E92 is the only acidic residue in a patch otherwise rich in lysine. It belongs to a surface of the arabinose operon regulatory protein from Mycoplasmatota, a member of a family known for binding DNA through helix-turn-helix motifs. Around E92 lie N91, the aromatic pair Y94 and Y95, and H98. Further along are V81, V93 and S97, with K80, K101, K102 and K109 supplying positive charge. The binder is a nanobody, a single antibody domain that reaches its target mainly through three loops, CDR1 to CDR3. Both the structures and the verdicts on binding below are computed, and nothing here has been measured in a laboratory. Each variant is compared with the current lead, the best design up to that point. Residues are numbered sequentially along each chain as shown.

Target sequence: MNIKSHTNKTEQIIQNAVKYINSNYSDLNVSLESVSDYLNISVSYLSMLFSKNQKISFNKYLVKVRMEKAKELLKFTKDKVINISRLVGYNEVYYFSHSFKKYTGVSPKEFRANV

Starting nanobody sequence: QVQLQESGGGLVAAGGSLRLSCAASGNISRIVAIGWYRQAPGKERELVASIFSDGDTDYADSVKGRFTISRDNAKNTVYLAMASLKPEDTAVYYCAAMTPQSFDPDDYDGGQYNYWGQGTQVTVSS

Backbone model:
Amino acid sequence: MNIKSHTNKTEQIIQNAVKYINSNYSDLNVSLESVSDYLNISVSYLSMLFSKNQKISFNKYLVKVRMEKAKELLKFTKDKVINISRLVGYNEVYYFSHSFKKYTGVSPKEFRANV
Amino acid sequence: QVQLQESGGGLVAAGGSLRLSCAASGNISRIVAIGWYRQAPGKERELVASIFSDGDTDYADSVKGRFTISRDNAKNTVYLAMASLKPEDTAVYYCAAMTPQSFDPDDYDGGQYNYWGQGTQVTVSS
Repeated sequence: MNIKSHTNKTEQIIQNAVKYINSNYSDLNVSLESVSDYLNISVSYLSMLFSKNQKISFNKYLVKVRMEKAKELLKFTKDKVINISRLVGYNEVYYFSHSFKKYTGVSPKEFRANV
Repeated sequence: QVQLQESGGGLVAAGGSLRLSCAASGNISRIVAIGWYRQAPGKERELVASIFSDGDTDYADSVKGRFTISRDNAKNTVYLAMASLKPEDTAVYYCAAMTPQSFDPDDYDGGQYNYWGQGTQVTVSS
């Protein structure tokens, strides 16, 4: 029985999903649906595998990637928050700011003010 | 200004189902979340479920597994699907919209539920 090859297939699916997210987070259309279509698997299957293997939901992981990039842009550039929100995949700047404060505990302005 | 209109309330037998609707209109671009609150006679208003613009949801423990909040962006409408209803779910249900106080997204001040519908009655008979 080849249990190891079956485990490697599910690990590869998640590694490909993670790679896709990390490379494409700035596209506002990235979603469970778009990534599942890309991987040729069902949305239900990707959602279950992702949560099981990553210990956080697909959506939480996507938010994490986008917010860590947003922190970097706030720290190392003078870009306005509306531009940063678009660069990290948000179409609605007020919702970006809400997500950022939820993720970091502070507003984008407060974050930038800390050296 | 945001206007919220609830519908879908009514009388239902215990174990039954209802779906509430909350239609939003006006200046809705600042809404970061829609919440459903309920208030039974003589009780405080309590948050039942909320849905954020990214689709993230929260539920009160008393309704987890029985209620589902969802959104149809094309209709600017949020739904509360209520299943396995119990007499203790009897209340007026209110839709509320969370908006920021500041218009400056750089200086986001957190959201508050600043806009409320008039409520829709849900009555669950034993």

The starting design, the first lead, has no confidently predicted pose on the target.

### V32→N + D106→T

Following V32→N + D106→T, this binder is predicted to bind the target more weakly. The first replacement puts a polar side chain in place of a nonpolar one in CDR1; the second removes a negative charge from CDR3. Neither position has a reliably placed contact before or after, so the contacts cannot explain the result or divide it between the two changes. The starting design remains the current lead.

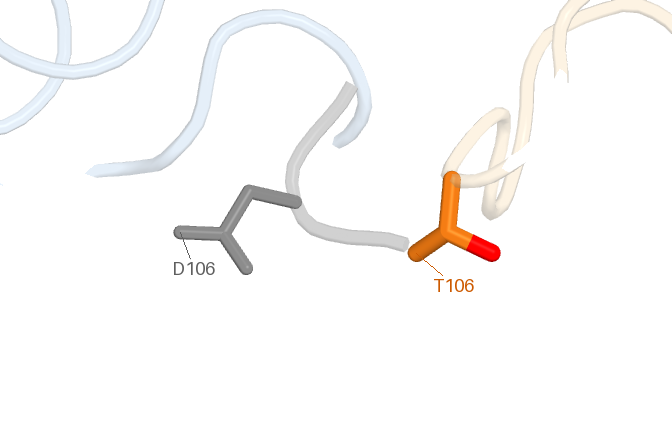
Close-up of D106→T, with the old side chain in gray, the new one in orange and any target residues in blue; the old binder is laid onto the new pose, and no target residue is close enough to be drawn. Here and below, any dashes link polar atoms that lie close in one sampled model; some don't hold up in repeat predictions, and the text doesn't count them.

### P105→L

Taken on its own, P105→L appears to disfavor binding in the model. Position 105 sits in CDR3, where leucine offers a larger, flexible nonpolar side chain in place of proline. As no pose is confident with either residue, the contacts leave the loss unexplained. The starting design stays as the lead.

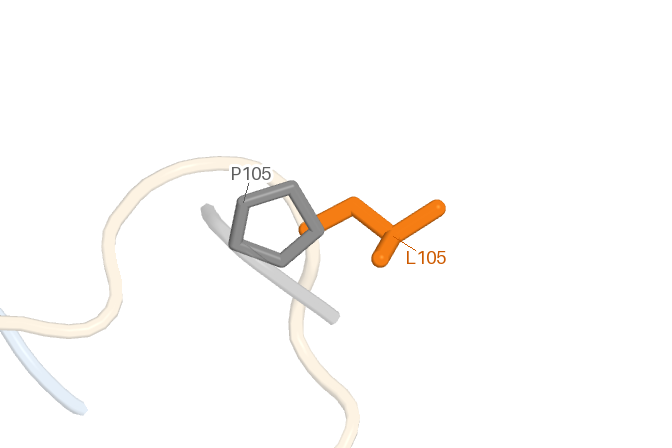
Close-up of P105→L, with the old binder laid onto the new pose; no target residue is close enough to be drawn.

### P105→Y

Note re P105→Y: this replacement weakens predicted affinity for the target. Tyrosine brings an aromatic ring and a hydroxyl group to the same CDR3 position, yet the model still settles on no dependable pose. Again there is no contact-based reason to give. The lead is unchanged, with P105 retained.

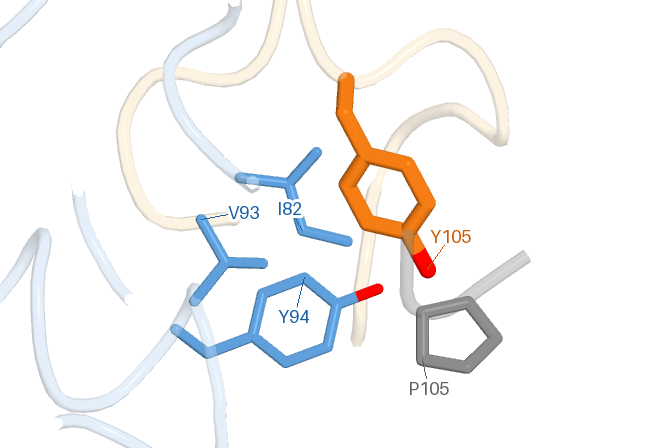
Close-up of P105→Y, with the old binder laid onto the new pose and target residues I82, V93 and Y94 drawn.

### D56→N

Following D56→N, this binder is predicted to bind the target more strongly. In CDR2, the aspartate had no confidently placed contact; the asparagine now rests against the target's Y95. The replacement keeps a polar side chain of similar size but removes its negative charge, which may suit a surface that includes E92. This variant becomes the current lead.

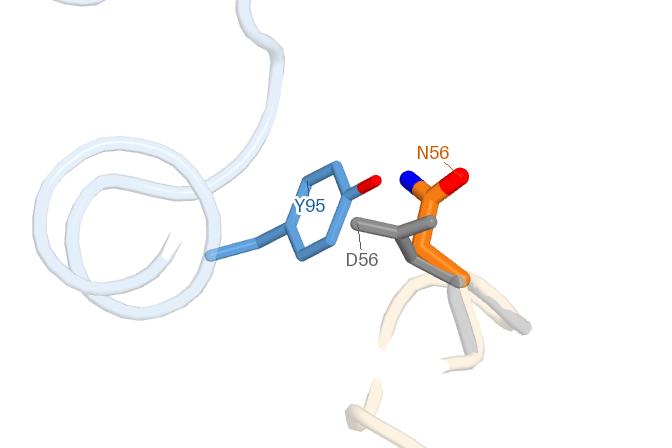
Close-up of D56→N, with the old binder laid onto the new pose and target residue Y95 drawn.

### D54→Y

Taken on its own, D54→Y appears to favor binding by a large margin, according to the prediction. In the lead, the CDR2 residue D54 sits against the target's E92, placing two negative charges close together. Y54 instead lies against N91 and E92, and its backbone hydrogen-bonds to E92. Nearby, F52 comes to rest on E92, the backbone of S53 hydrogen-bonds to it, and N56 gains a hydrogen bond to it as well. Relief of the charge repulsion probably contributes. Y54 is carried forward in the new lead.

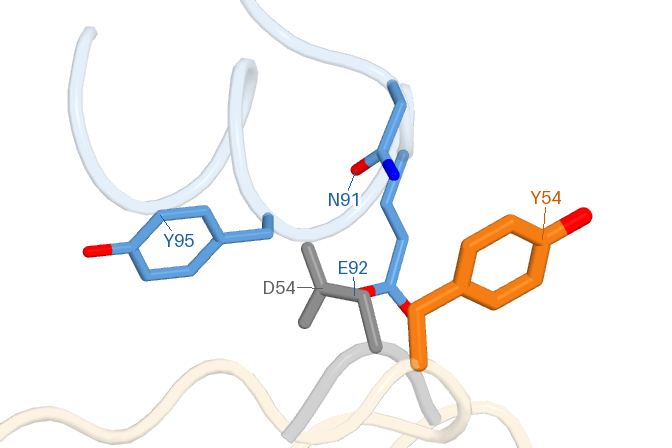
Close-up of D54→Y, with target residues N91, E92 and Y95 drawn.

### S50→P

Note re S50→P: this replacement improves predicted affinity for the target. Position 50, in CDR2, lies at the edge of the interface, and both the serine and the proline only graze the target's H98. The listed contacts therefore do not account for the gain, although proline's less polar side chain may suit this spot better. The variant becomes the current lead.

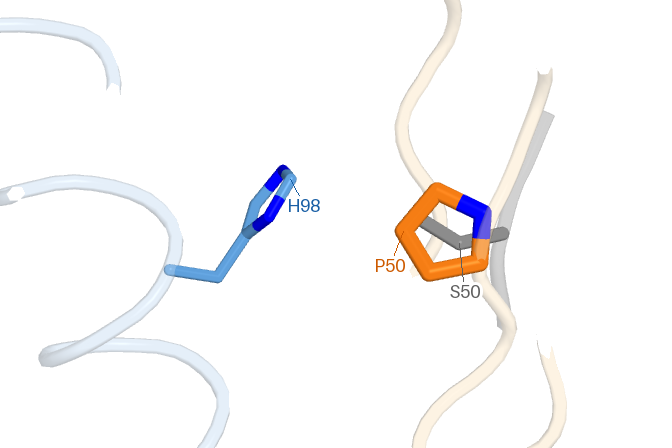
Close-up of S50→P, with target residue H98 drawn.

### N56→H

Following N56→H, this binder is predicted to bind the target far more weakly. The lead's N56 lies against Y95 of the target, whereas the histidine variant has no confident pose at all. Histidine is also polar, so polarity alone is evidently not enough here; its larger ring may be harder to accommodate. N56 stays in the lead.

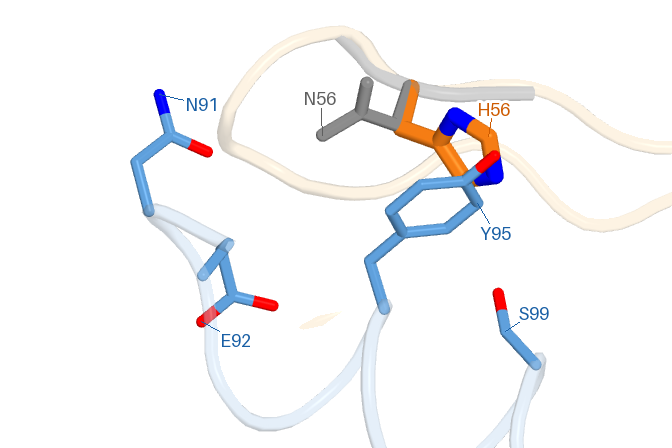
Close-up of N56→H, with the variant laid onto the earlier design's pose and target residues N91, E92, Y95 and S99 drawn.

### F103→D + Y108→V

Taken together, F103→D + Y108→V appears to favor binding in the model. Both positions are in CDR3. Residue 103 has no steady contact with the target in either form. Y108 lies against Y94 and S97, while V108 reaches V81, V93, Y94 and S97 and adds a backbone hydrogen bond to S97. Elsewhere in the loop, D104 forms a salt bridge with K109, D107 settles against K109, and D109 pairs with K101. These attractions between opposite charges may help, but the two replacements were made together and their shares cannot be separated. Both are carried into the new lead.

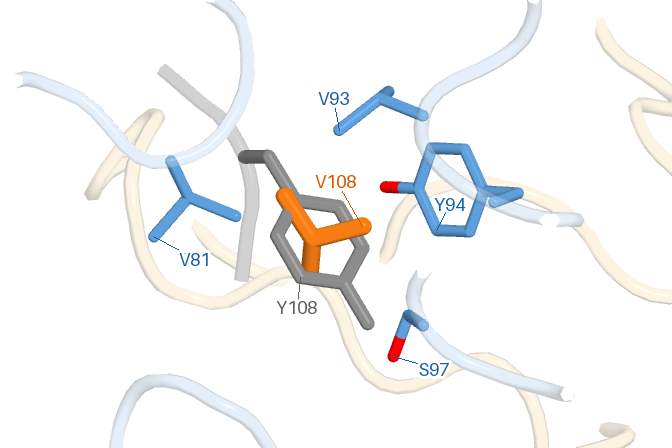
Close-up of Y108→V, with the old binder laid onto the new pose and target residues V81, V93, Y94 and S97 drawn.

### P50→V

Note re P50→V: this replacement leaves predicted affinity for the target about as it was. Valine, like proline, only skims H98. The binder's K64 no longer sits near the target's K102, easing a contact between like charges, but no clear gain follows. Two compact, nonpolar side chains seem interchangeable at this edge position. The lead keeps P50.

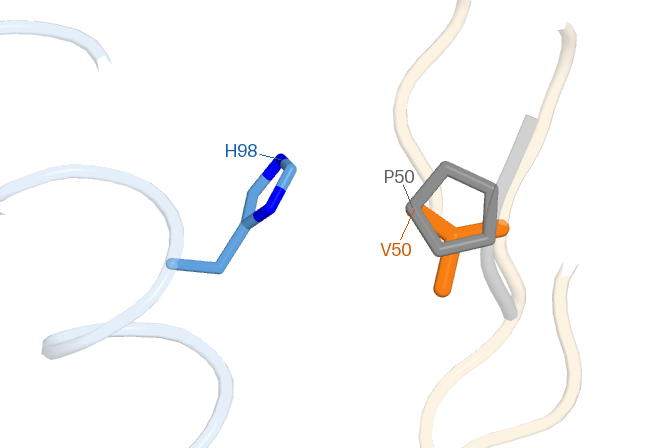
Close-up of P50→V, with target residue H98 drawn.

### P50→A + D106→V

Following P50→A + D106→V, this binder is predicted to bind the target more weakly. A50 loses the slight touch on H98. In CDR3, D106 lies against K80 and V81 and its side chain hydrogen-bonds to the backbone of V81; V106 keeps only the contact with K80. The salt bridge between D104 and K109 also disappears, although D109 gains hydrogen bonds to S107 and the backbone of K109. Loss of the acidic group at 106 is a plausible cause, but this pair does not isolate it. The lead does not change.

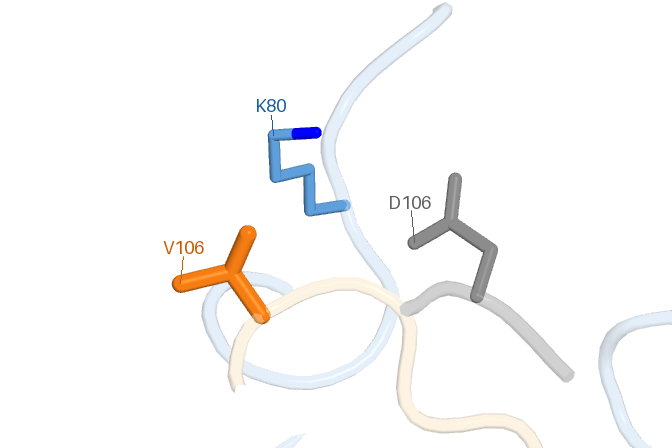
Close-up of D106→V, with the old binder laid onto the new pose and target residue K80 drawn.

### D106→Y

Taken on its own, D106→Y appears to disfavor binding in the model. Y106 rests on K80 and I82, but the aspartate's hydrogen bond to the backbone of V81 is gone. So are the salt bridge from D104 to K109 and the backbone hydrogen bond from V108 to S97, while D109 again gains contacts with S107 and K109. Added aromatic surface does not seem to make up for the lost negative charge beside K80. D106 remains in the lead.

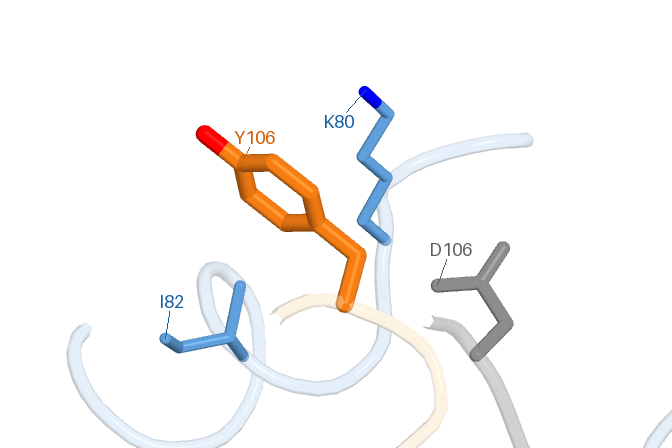
Close-up of D106→Y, with the old binder laid onto the new pose and target residues K80 and I82 drawn.

### V108→F

Note re V108→F: this replacement leaves predicted affinity for the target roughly as is. F108 touches the same four residues as V108, namely V81, V93, Y94 and S97, but its backbone hydrogen bond to S97 is lost. D104 also gives up its salt bridge with K109, while D106 exchanges its bond to the V81 backbone for a salt bridge with K80. Gains and losses may roughly cancel, with either nonpolar side chain suiting the pocket. V108 is kept.

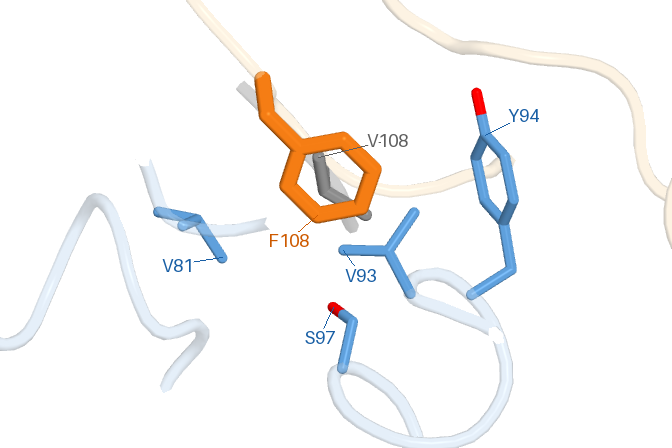
Close-up of V108→F, with target residues V81, V93, Y94 and S97 drawn.

### G110→H

Following G110→H, this binder is predicted to bind the target more weakly. G110, near the end of CDR3, makes a backbone hydrogen bond to S97. H110 lies against S97 without that bond, and D106 loses its contacts with V81, as D104 does its salt bridge with K109. The bulk of histidine, where glycine has no side chain, may disturb the loop. The lead retains G110.

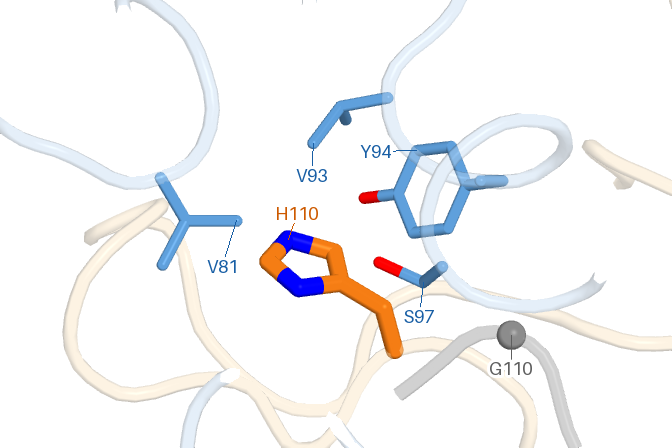
Close-up of G110→H, with the old binder laid onto the new pose and target residues V81, V93, Y94 and S97 drawn.

### F52→I + Y54→S

Taken together, F52→I + Y54→S appears to disfavor binding strongly in the model. F52 spans E92, Y94, Y95 and H98, whereas I52 touches only Y95. S54 still meets E92 but loses N91 and the backbone hydrogen bond. The pose shifts, and the hydrogen bonds from S53 and N56 go too. Loss of two aromatic rings is a likely factor, though the pair cannot show which matters more. Neither replacement is kept.

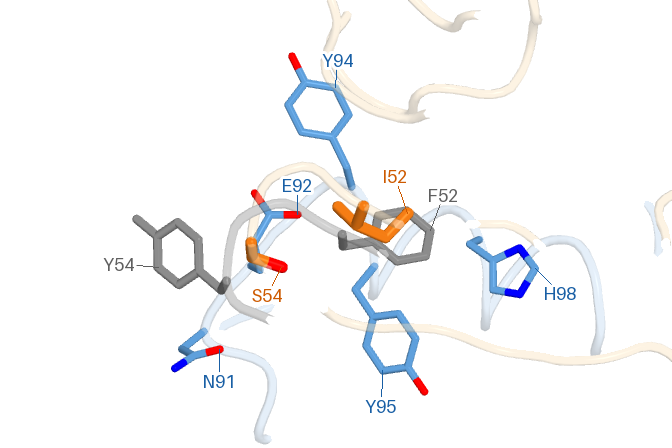
Close-up of F52→I + Y54→S, with target residues N91, E92, Y94, Y95 and H98 drawn.

### P50→H

Note re P50→H: this replacement greatly weakens predicted affinity for the target. That happens even though H50 gains a hydrogen bond to H98 and lies fully against it. V108 loses V81 and D109 loses S107, modest changes that do not obviously explain so large a drop. The larger, polar side chain may simply fit poorly here. P50 stays in the lead.

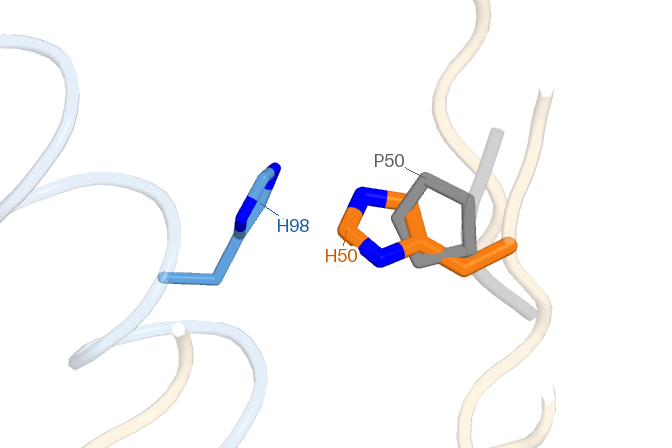
Close-up of P50→H, with target residue H98 drawn.

### F52→N

Following F52→N, this binder is predicted to bind the target far more weakly. The lead's F52 covers E92, Y94, Y95 and H98; with asparagine there, no confident pose remains. A small polar side chain probably cannot replace the broad aromatic surface that meets the two tyrosines. The lead keeps F52.

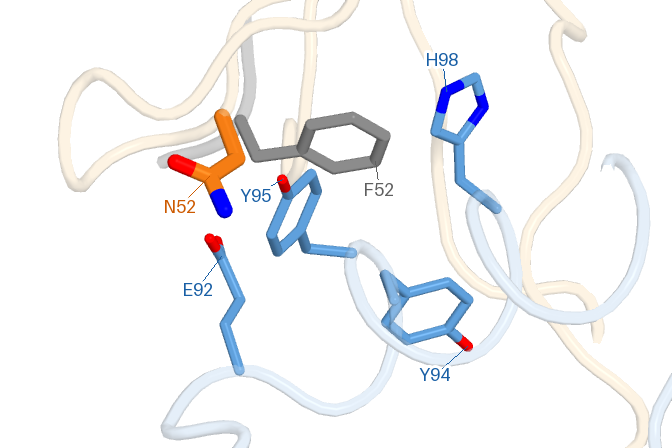
Close-up of F52→N, with the variant laid onto the earlier design's pose and target residues E92, Y94, Y95 and H98 drawn.

### N56→V

Taken on its own, N56→V appears to disfavor binding in the model. V56 still rests on Y95, but N56's hydrogen bonds to N91 and E92 vanish, as do the backbone bonds from S53 and Y54 to E92. Valine's side chain cannot hydrogen-bond, which probably explains part of the loss. The lead is unchanged.

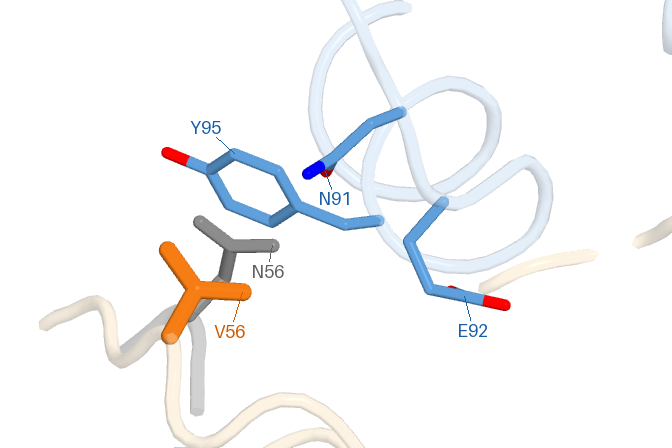
Close-up of N56→V, with target residues N91, E92 and Y95 drawn.

### The best design and what the site favors

The overall best is the lead established by F103→D + Y108→V, which also carries D56→N, D54→Y and S50→P. It is predicted to bind far more strongly than the starting design, with a confident pose.

Final nanobody sequence: QVQLQESGGGLVAAGGSLRLSCAASGNISRIVAIGWYRQAPGKERELVAPIFSYGNTDYADSVKGRFTISRDNAKNTVYLAMASLKPEDTAVYYCAAMTPQSDDPDDVDGGQYNYWGQGTQVTVSS

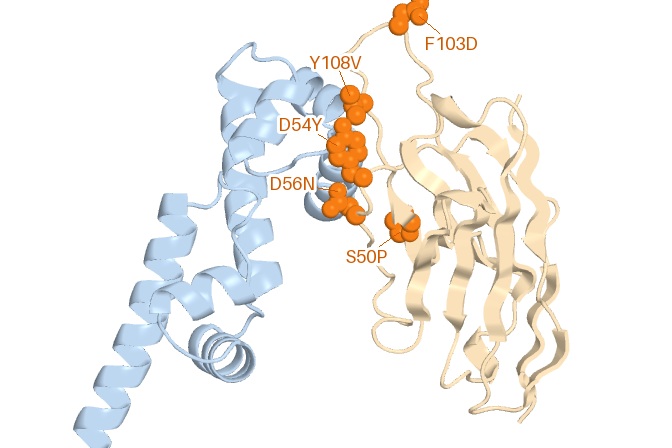
The whole final complex, with the target in pale blue, the binder in pale orange and the side chains that differ from the start shown as orange spheres.

The predictions favor a CDR2 built around E92 and its aromatic neighbors. Position 52 calls for a broad aromatic side chain against Y94, Y95 and H98. Position 54 favors tyrosine over aspartate, whose charge sits poorly beside E92; serine was tried there only alongside a change at 52. Position 56 favors asparagine, which is compact, uncharged and able to hydrogen-bond; aspartate, histidine and valine all fare worse. Position 50 suits proline or valine, while histidine is best avoided.

In CDR3, position 108 accepts valine or phenylalanine against V81, V93 and Y94. Position 106 favors aspartate near K80 and V81, and position 110 favors glycine over histidine beside S97. D104, D107 and D109 face K109 and K101, and D58 in CDR2 pairs with K102. Acidic side chains make chemical sense there, though none of these four was varied. The part played by F103→D remains unresolved, as does the reason both replacements at P105 fell short.